The binder covers a mostly helical surface of a DUF4760 domain-containing protein from Nocardioides. A hydrophobic patch of methionine, valine and tyrosine lies among arginines and polar side chains, with tryptophans in a loop nearby.

Target sequence: METFTSIASFVFASAALTLSPVTYRQRSEQDRRDLFLTMHERLIASDVQRGRRLLHEVGSEHEAALLRTNDPERYQEVNRAIAMLDVFAMYIQRGYINRETALEEWGHAFARAYEKATFVIDDRAANQTWVPWPHLRAFGPEAVRWHEAQLRS

Starting design, a 65-residue minibinder: MSPYEKYKNLSLEELEELFAEFRKRFEEYIRNPPDLRSEEAIEAVDLYADMNAVYSAIIIRRAAQ

The two are predicted to dock like this:
């Protein structure tokens, strides 16, 4: 009786130990893919896409200031879109989103947006006491380097 | 509703209070992030986006005064 019970317990314990690492790894990868897909869907929503398109029209810090002065609605939409890219960059830097996946799917978009966002960053910094969007500022140069490397290949 | 339409009728003081509230809530999300693969992840993104739209409205109002 005791011998049979001990053997059965050992077999169940062994099976549980071998399954736990595989199940844990699958959940972690699924969680990162789910967050990526959620961010992807939010960034392509029409309100964010319009802000991103407007950002691409900004060619200088002076143009960013003119947008702020002459078209506050569009300026706010641009600021909102940049802020969403900043949180996306934060999720990448914290490892919540896979960095290689983000570069493969969004690296060109990040690079192009970052180059224009520097004008809006400079305009904001001229009108407040801090420099906004720290995660985009940290990740953006990496996206630019990745983008430039892709163009050479 | 556009961010402009949401905030255009608030006073500067109201905008500054709203910005401080949004910043505080966002900082709580990122200080001890729970499950970022859930509704909380989207809430944090939208909150930060709205926080920045509000601050851009503050900058605009200060320039107008």
């Amino acid at each position: 009786m005791e011998t049979f019970t001990s053997i059965a317990s050992f077999v169940f314990a062994s099976a549980a130990l071998t399954l736990s690492p595989v199940t844990y790894r699958q959940r972690s990868e699924q969680d990162r893919r789910d967050l990526f897909l959620t961010m992807h869907e939010r960034l392509i929503a029409s309100d964010v896409q319009r802000g991103r398109r407007l950002l691409h029209e900004v060619g200088s810090e002076h143009e960013a200031a003119l947008l702020r002065t002459n078209d506050p609605e569009r300026y706010q939409e641009v600021n909102r879109a940049i802020a969403m890219l900043d949180v996306f960059a934060m999720y990448i830097q914290r490892g919540y989103i896979n960095r290689e996946t983000a570069l493969e799917e969004w690296g060109h978009a990040f690079a192009r947006a970052y180059e224009k966002a520097t004008f809006v960053i400079d305009d904001r910094a001229a009108n407040q006491t801090w420099v906004p969007w720290p995660h985009l500022r940290a990740f953006g140069p990496e996206a630019v380097r990745w983008h430039e490397a892709q163009l050479r290949s | 509703m556009s961010p402009y339409e949401k905030y255009k009728n608030l006073s500067l003081e109201e905008l500054e209070e709203l910005f401080a509230e949004f910043r505080k809530r966002f900082e709580e999300y990122i200080r001890n992030p729970p499950d970022l693969r859930s509704e909380e992840a989207i809430e944090a993104v939208d909150l930060y986006a709205d926080m920045n739209a509000v601050y851009s409205a503050i900058i605009i109002r200060r320039a107008a005064q």

The binder's third helix makes most of the contacts, running from target Leu35 and Tyr91, past Met84 and Arg80, to Arg68 and Arg124. All structures and binding effects described here are computed, not measured. Each mutant is compared with the parent, meaning the highest-ranked design up to that point, and mutations always refer to the binder.

D46E/I59L changes two residues of the third helix. Asp46 forms a salt bridge with target Arg42, and Ile59 lies against target Arg124 and Asn127. The mutant ranks far lower. Glu46 reaches both Arg42 and Arg80, but Leu59 keeps only Asn127, and the binder moves, pulling its Phe19, Phe26 and Ile30 off their hydrophobic partners. The added salt bridge apparently cannot make up for that packing.

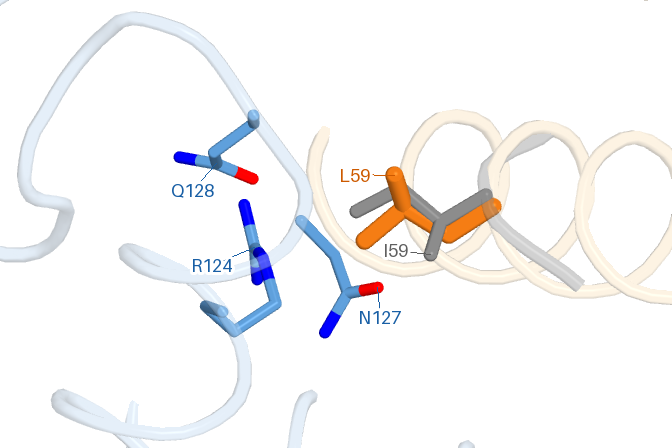
I59L, with the old binder laid onto the new pose, beside target Arg124, Asn127 and Gln128; in the close-ups the old side chain is gray, the new one orange and target residues blue. Only one of the repeated predictions is pictured each time, with dashes for its possible hydrogen bonds; only those that persist from model to model count as bonds in the text.

I59L alone moves the branch point of the side chain that touches target Arg124 and Asn127. It is predicted to be deleterious. Leu59 again misses Arg124, and binder Ile60 loses target Arg68. Since the two side chains are the same size, shape probably matters here.

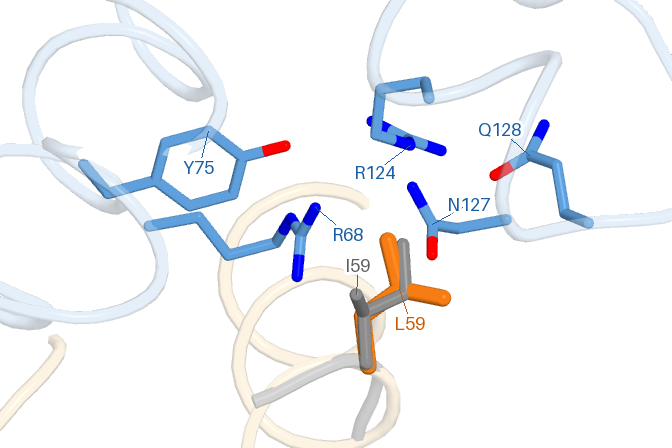
I59L with target Arg68, Arg124 and Asn127.

V45I adds a methyl group to a valine seated among target Met39, Met84, Val87 and Tyr91. Predicted affinity is much lower. Ile45 loses Met39, the binder slides, and the backbone hydrogen bonds of its Ile30 and Ala41 to target Arg94 and Tyr91 disappear. Isoleucine suits the patch chemically, so the cost may come from how this particular design resettles.

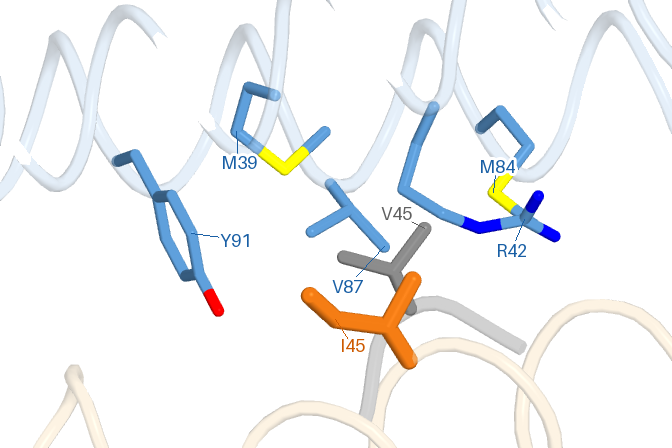
V45I among target Met39, Met84, Val87 and Tyr91.

Y4R/F19L replaces two aromatics: Tyr4, which rests on target Pro72, Glu73 and Gln76, and Phe19, which meets target Trp130. The pair is predicted to be strongly deleterious. In a displaced complex, Arg4 pairs with target Glu77 but gives up Pro72 and Gln76, while Leu19 touches target Phe10 instead of Trp130. Losing either ring could be responsible.

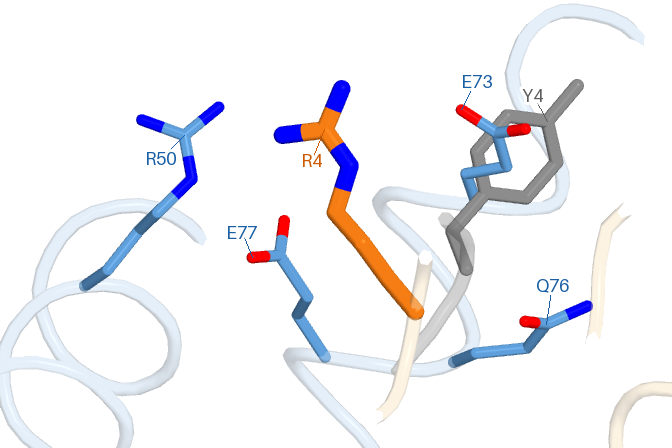
Y4R near target Glu73, Gln76 and Glu77, with the old binder laid onto the new pose.

S56D puts a carboxylate in place of a serine that sits against target Tyr75 and Asn79. This mutant ranks far below the parent. It cannot be placed reliably on the target, so there are no contacts to interpret. A larger, charged group may be hard to bury in this spot.

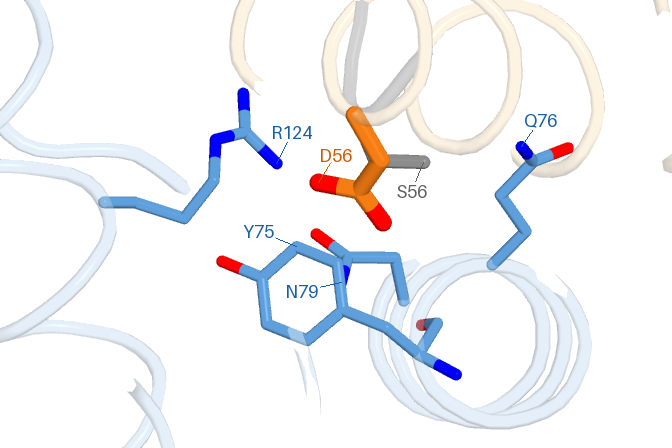
S56D laid onto the parent's pose, with target Tyr75, Gln76 and Asn79.

A41W/A63D enlarges two alanines. Ala41 touches target Leu35 and hydrogen-bonds through its backbone to Tyr91, while Ala63 only grazes target Arg68. Predicted affinity is lower. Trp41 finds target Phe12 and bonds to Tyr91, and Asp63 pairs with Arg68, but the binder is repositioned and its second helix loses packing. The bulky indole is a plausible cause, though it is not tested alone.

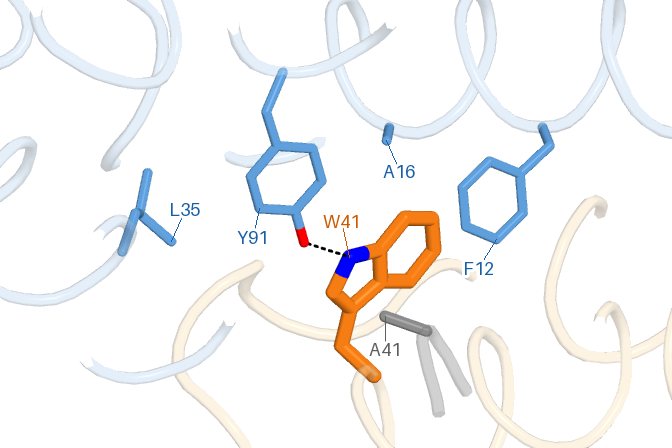
A41W with target Phe12, Leu35 and Tyr91.

In D46E/I60R, the aspartate paired with target Arg42 is lengthened, and the isoleucine against target Arg68 and Pro72 becomes charged. The combination ranks much lower, and its binding mode is too uncertain to read. Arg60 might be repelled by Arg68, but Glu46 could also contribute.

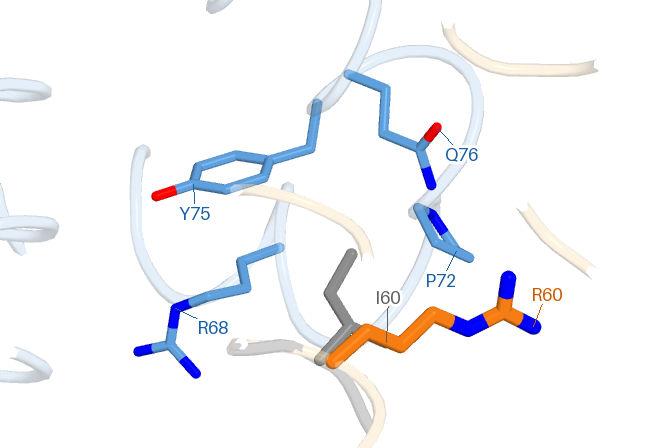
I60R laid onto the parent's pose, with target Arg68, Pro72 and Tyr75.

L36I alters a loop residue that leans on target Tyr96. It is predicted to be strongly deleterious. Ile36 adds target Thr23, Leu35 and Tyr91, yet the binder tilts away from its original placement, and its Phe26 and Ile30 lose Val87, Met90 and Arg94. Local gains seem to be paid for along the second helix.

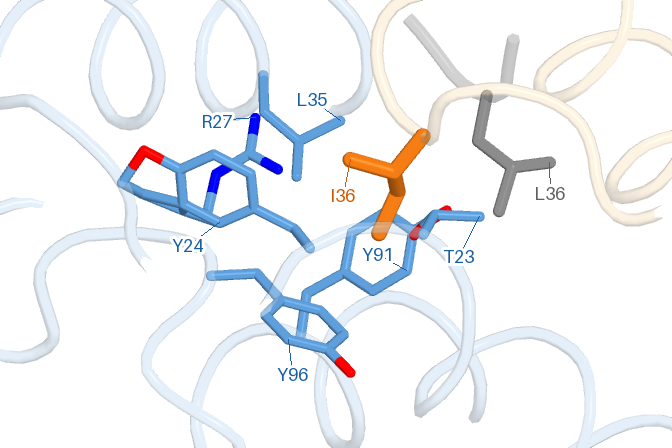
L36I near target Thr23, Leu35, Tyr91 and Tyr96, with the old binder laid onto the new pose.

Y55A removes the ring that lies against target Gln128 and Trp130. Predicted affinity falls sharply. Ala55 hardly reaches Arg124 or Trp130, and no contacts are lost elsewhere, which suggests that the tyrosine's own packing against this loop is valuable.

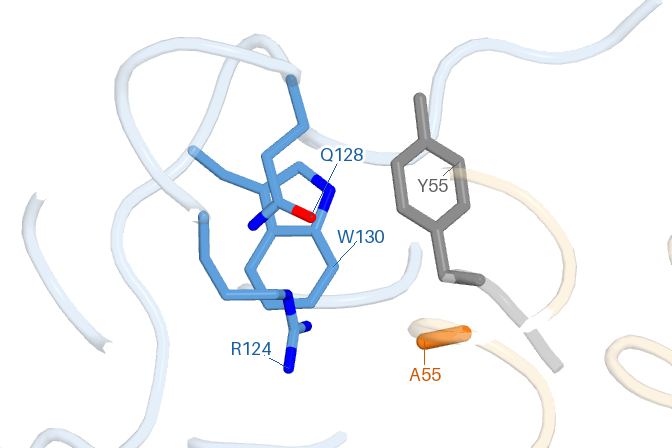
Y55A with target Arg124, Gln128 and Trp130.

P3D/V45I combines a change at Pro3, which only brushes target Gln76 and Arg80, with one at Val45 in the hydrophobic patch. The mutant ranks higher and becomes the parent. Asp3 lies against Gln76 and forms a salt bridge with Arg80, while Ile45 keeps all the valine's partners, including Met39. Since V45I alone ranked far lower, the new charge pair is the likelier source of the gain.

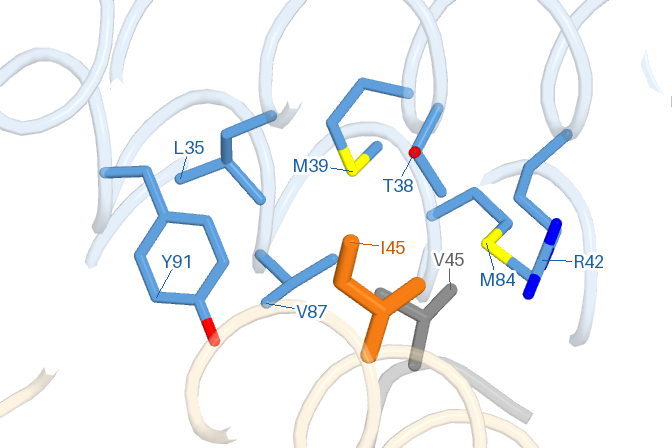
V45I with target Met39, Arg42, Met84, Val87 and Tyr91.

I45L/Y55L places leucine at both Ile45, in the patch around target Met84, and Tyr55, beside target Gln128 and Trp130. The predicted effect is strongly deleterious. Leu45 loses Met84, Leu55 keeps Trp130 but trades Gln128 for target Ile7, and binder Phe19 leaves Trp130. The result agrees with a need for the ring at 55, although either mutation could be costly.

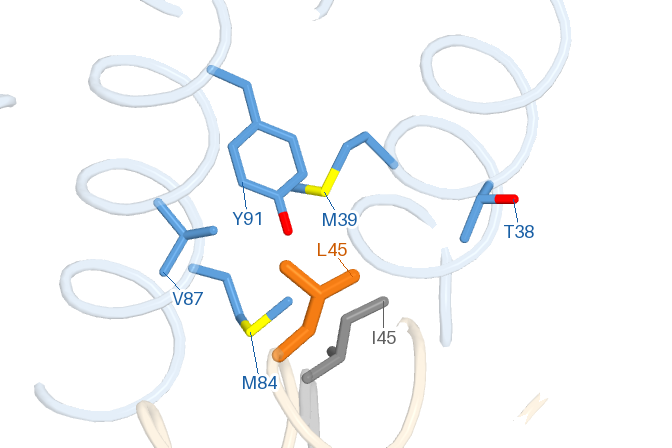
I45L among target Met39, Met84, Val87 and Tyr91, with the old binder laid onto the new pose.

D3N swaps the carboxylate that meets target Gln76 and Arg80 for an amide of similar size. The mutant ranks far lower. Asn3 makes only glancing contact with either, the binder shifts, and its Ser2 loses a hydrogen bond to target Glu73. This points to the negative charge as what holds the first helix in place.

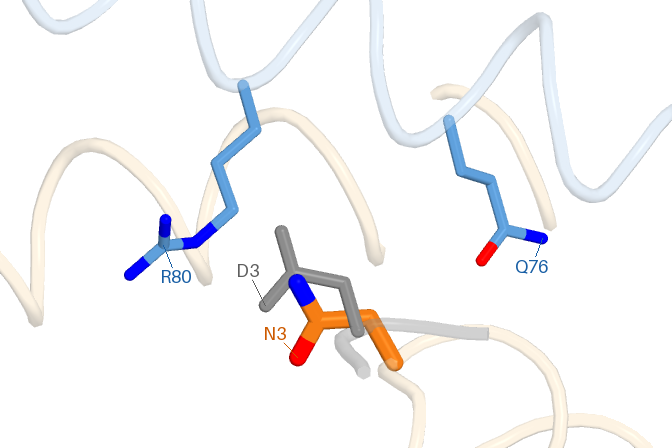
D3N with target Gln76 and Arg80.

I45V restores the original residue among target Met39, Met84, Val87 and Tyr91. It is predicted to be neutral, and the parent keeps Ile45. Valine touches the same partners. With Asp3 present, either residue serves, so the earlier gain can be assigned to P3D.

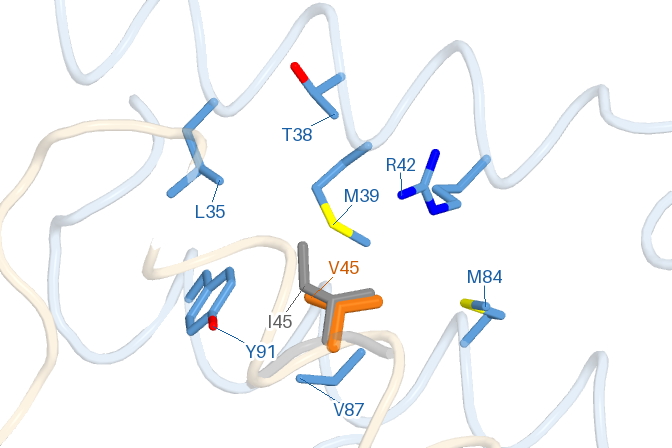
I45V among target Met39, Met84, Val87 and Tyr91.

A49V/I59M changes Ala49, which touches target Met84, and Ile59, which now contacts target Arg68 and Arg124. Predicted affinity is about the same, and neither mutation is kept. Val49 meets Arg80 and Ala83 instead of Met84, and Met59 holds Arg124 while exchanging Arg68 for Asn127. The binder also moves, and gains and losses may simply cancel.

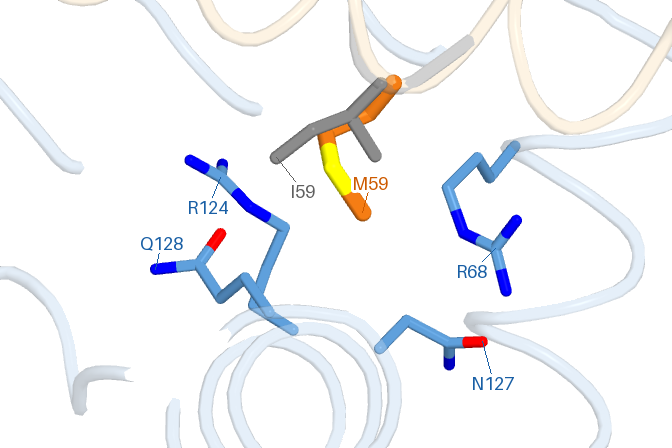
I59M near target Arg68, Arg124 and Asn127, with the old binder laid onto the new pose.

I45N/I59L brings an amide into the hydrophobic patch occupied by Ile45 and reshapes Ile59, next to target Arg68 and Arg124. It ranks well below the parent, by a large margin. Asn45 hydrogen-bonds to target Tyr91 but loses Met39, Leu59 touches only Asn127, and the binder is displaced. Leucine at 59 was already unfavorable, and a polar group in the patch probably adds to the cost.

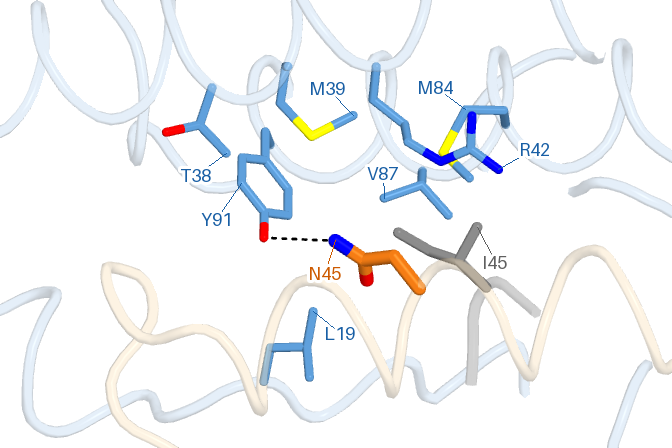
I45N with target Met39, Met84, Val87 and Tyr91.

A49L extends the small side chain that touches target Met84. This mutation is predicted to be beneficial and is carried forward. Leu49 spans target Arg80, Ala83 and Met84, probably filling space that alanine leaves open. The binder settles differently, with its Leu36 reaching target Leu35 and its Arg37 pairing with target Asp31, although its Phe26 loses Met90.

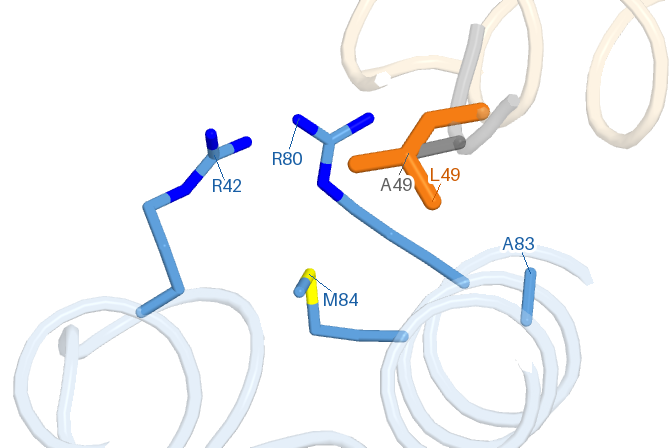
A49L with target Arg80, Ala83 and Met84.

P33F/A53S alters Pro33, a loop residue with no consistent target contact, and Ala53, whose backbone hydrogen-bonds to target Gln76. The mutant ranks lower. Phe33 gains a backbone bond to target Tyr96 and Ser53 bonds to Arg80, but the binder shifts and loses its contacts from Leu36 to Leu35 and from Arg37 to Asp31. Removing the proline may loosen the loop, though the serine cannot be ruled out.

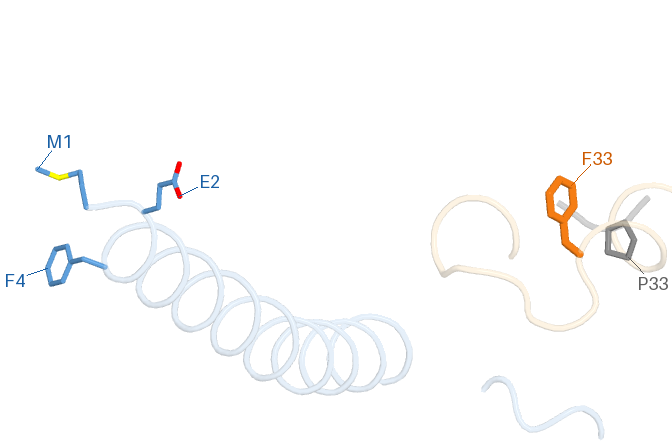
P33F near target Met1, Glu2 and Phe4.

S56A removes the hydroxyl from a serine that hydrogen-bonds to target Gln76 and touches Asn79. The predicted effect is neutral, so Ser56 stays. Ala56 makes only light contacts, while binder Tyr4 picks up Gln76. Taken with S56D, this suggests that being small and uncharged matters more here than the hydrogen bond.

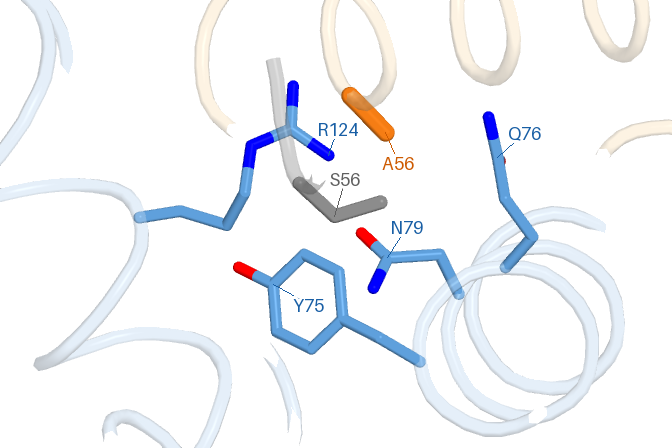
S56A with target Tyr75, Gln76, Asn79 and Arg124.

D3N/L49I neutralizes the partner of target Arg80 and rebranches the leucine spanning target Arg80, Ala83 and Met84. Predicted affinity is lower. Ile49 keeps those neighbors, but Asn3 forms no salt bridge, and in the shifted complex binder Asn52 loses hydrogen bonds to target Asn79 and Arg124. The missing charge could account for this, leaving the effect of isoleucine unresolved.

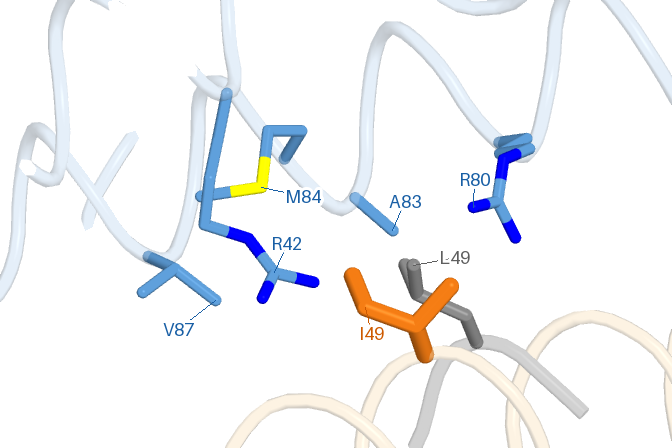
L49I with target Arg80, Ala83 and Met84.

The best design overall is P3D/V45I/A49L. It ranks far higher than the start, and its interface is predicted with confidence.

Final sequence: MSDYEKYKNLSLEELEELFAEFRKRFEEYIRNPPDLRSEEAIEAIDLYLDMNAVYSAIIIRRAAQ

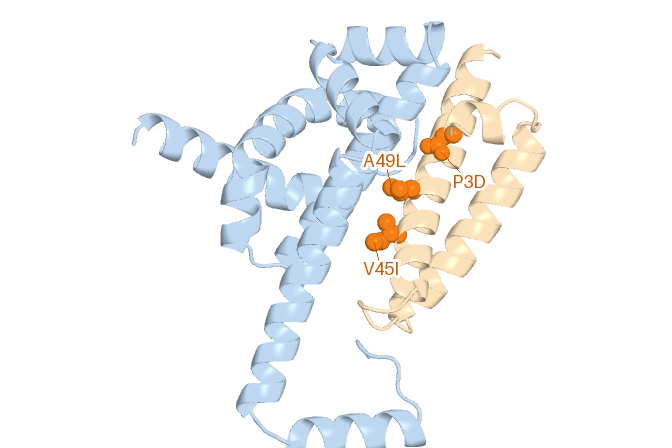
The whole final complex, with the target pale blue, the binder pale orange and the side chains that differ from the start as orange spheres.

The predictions favor a binder that engages target Arg80 from two positions: a carboxylate at 3 for its charge, and leucine at 49 against it and the neighboring Ala83 and Met84. Position 45 needs a branched hydrophobic residue facing target Met84 and Val87, with valine and isoleucine equivalent when compared in the presence of Asp3. Tyrosine is favored at 55 against target Gln128 and Trp130, a small uncharged residue at 56, and a side chain at 59 that reaches target Arg124, as isoleucine and methionine do. Binder Tyr48 and Asn52 hydrogen-bond to target Asp86, Arg124 and Trp133, and Asp46 pairs with target Arg42; these look worth keeping, though none is mutated on its own.

The predictions disfavor asparagine at 3, isoleucine at 36, alanine at 55, aspartate at 56 and leucine at 59. Replacing the aromatics at 4 and 19, or introducing tryptophan at 41, asparagine at 45 or arginine at 60, also ranks lower, but only as part of a double mutant. A new salt bridge or hydrogen bond often accompanies a lower rank when the binder moves and loses packing elsewhere, so each added contact is best judged by what the rest of the interface retains.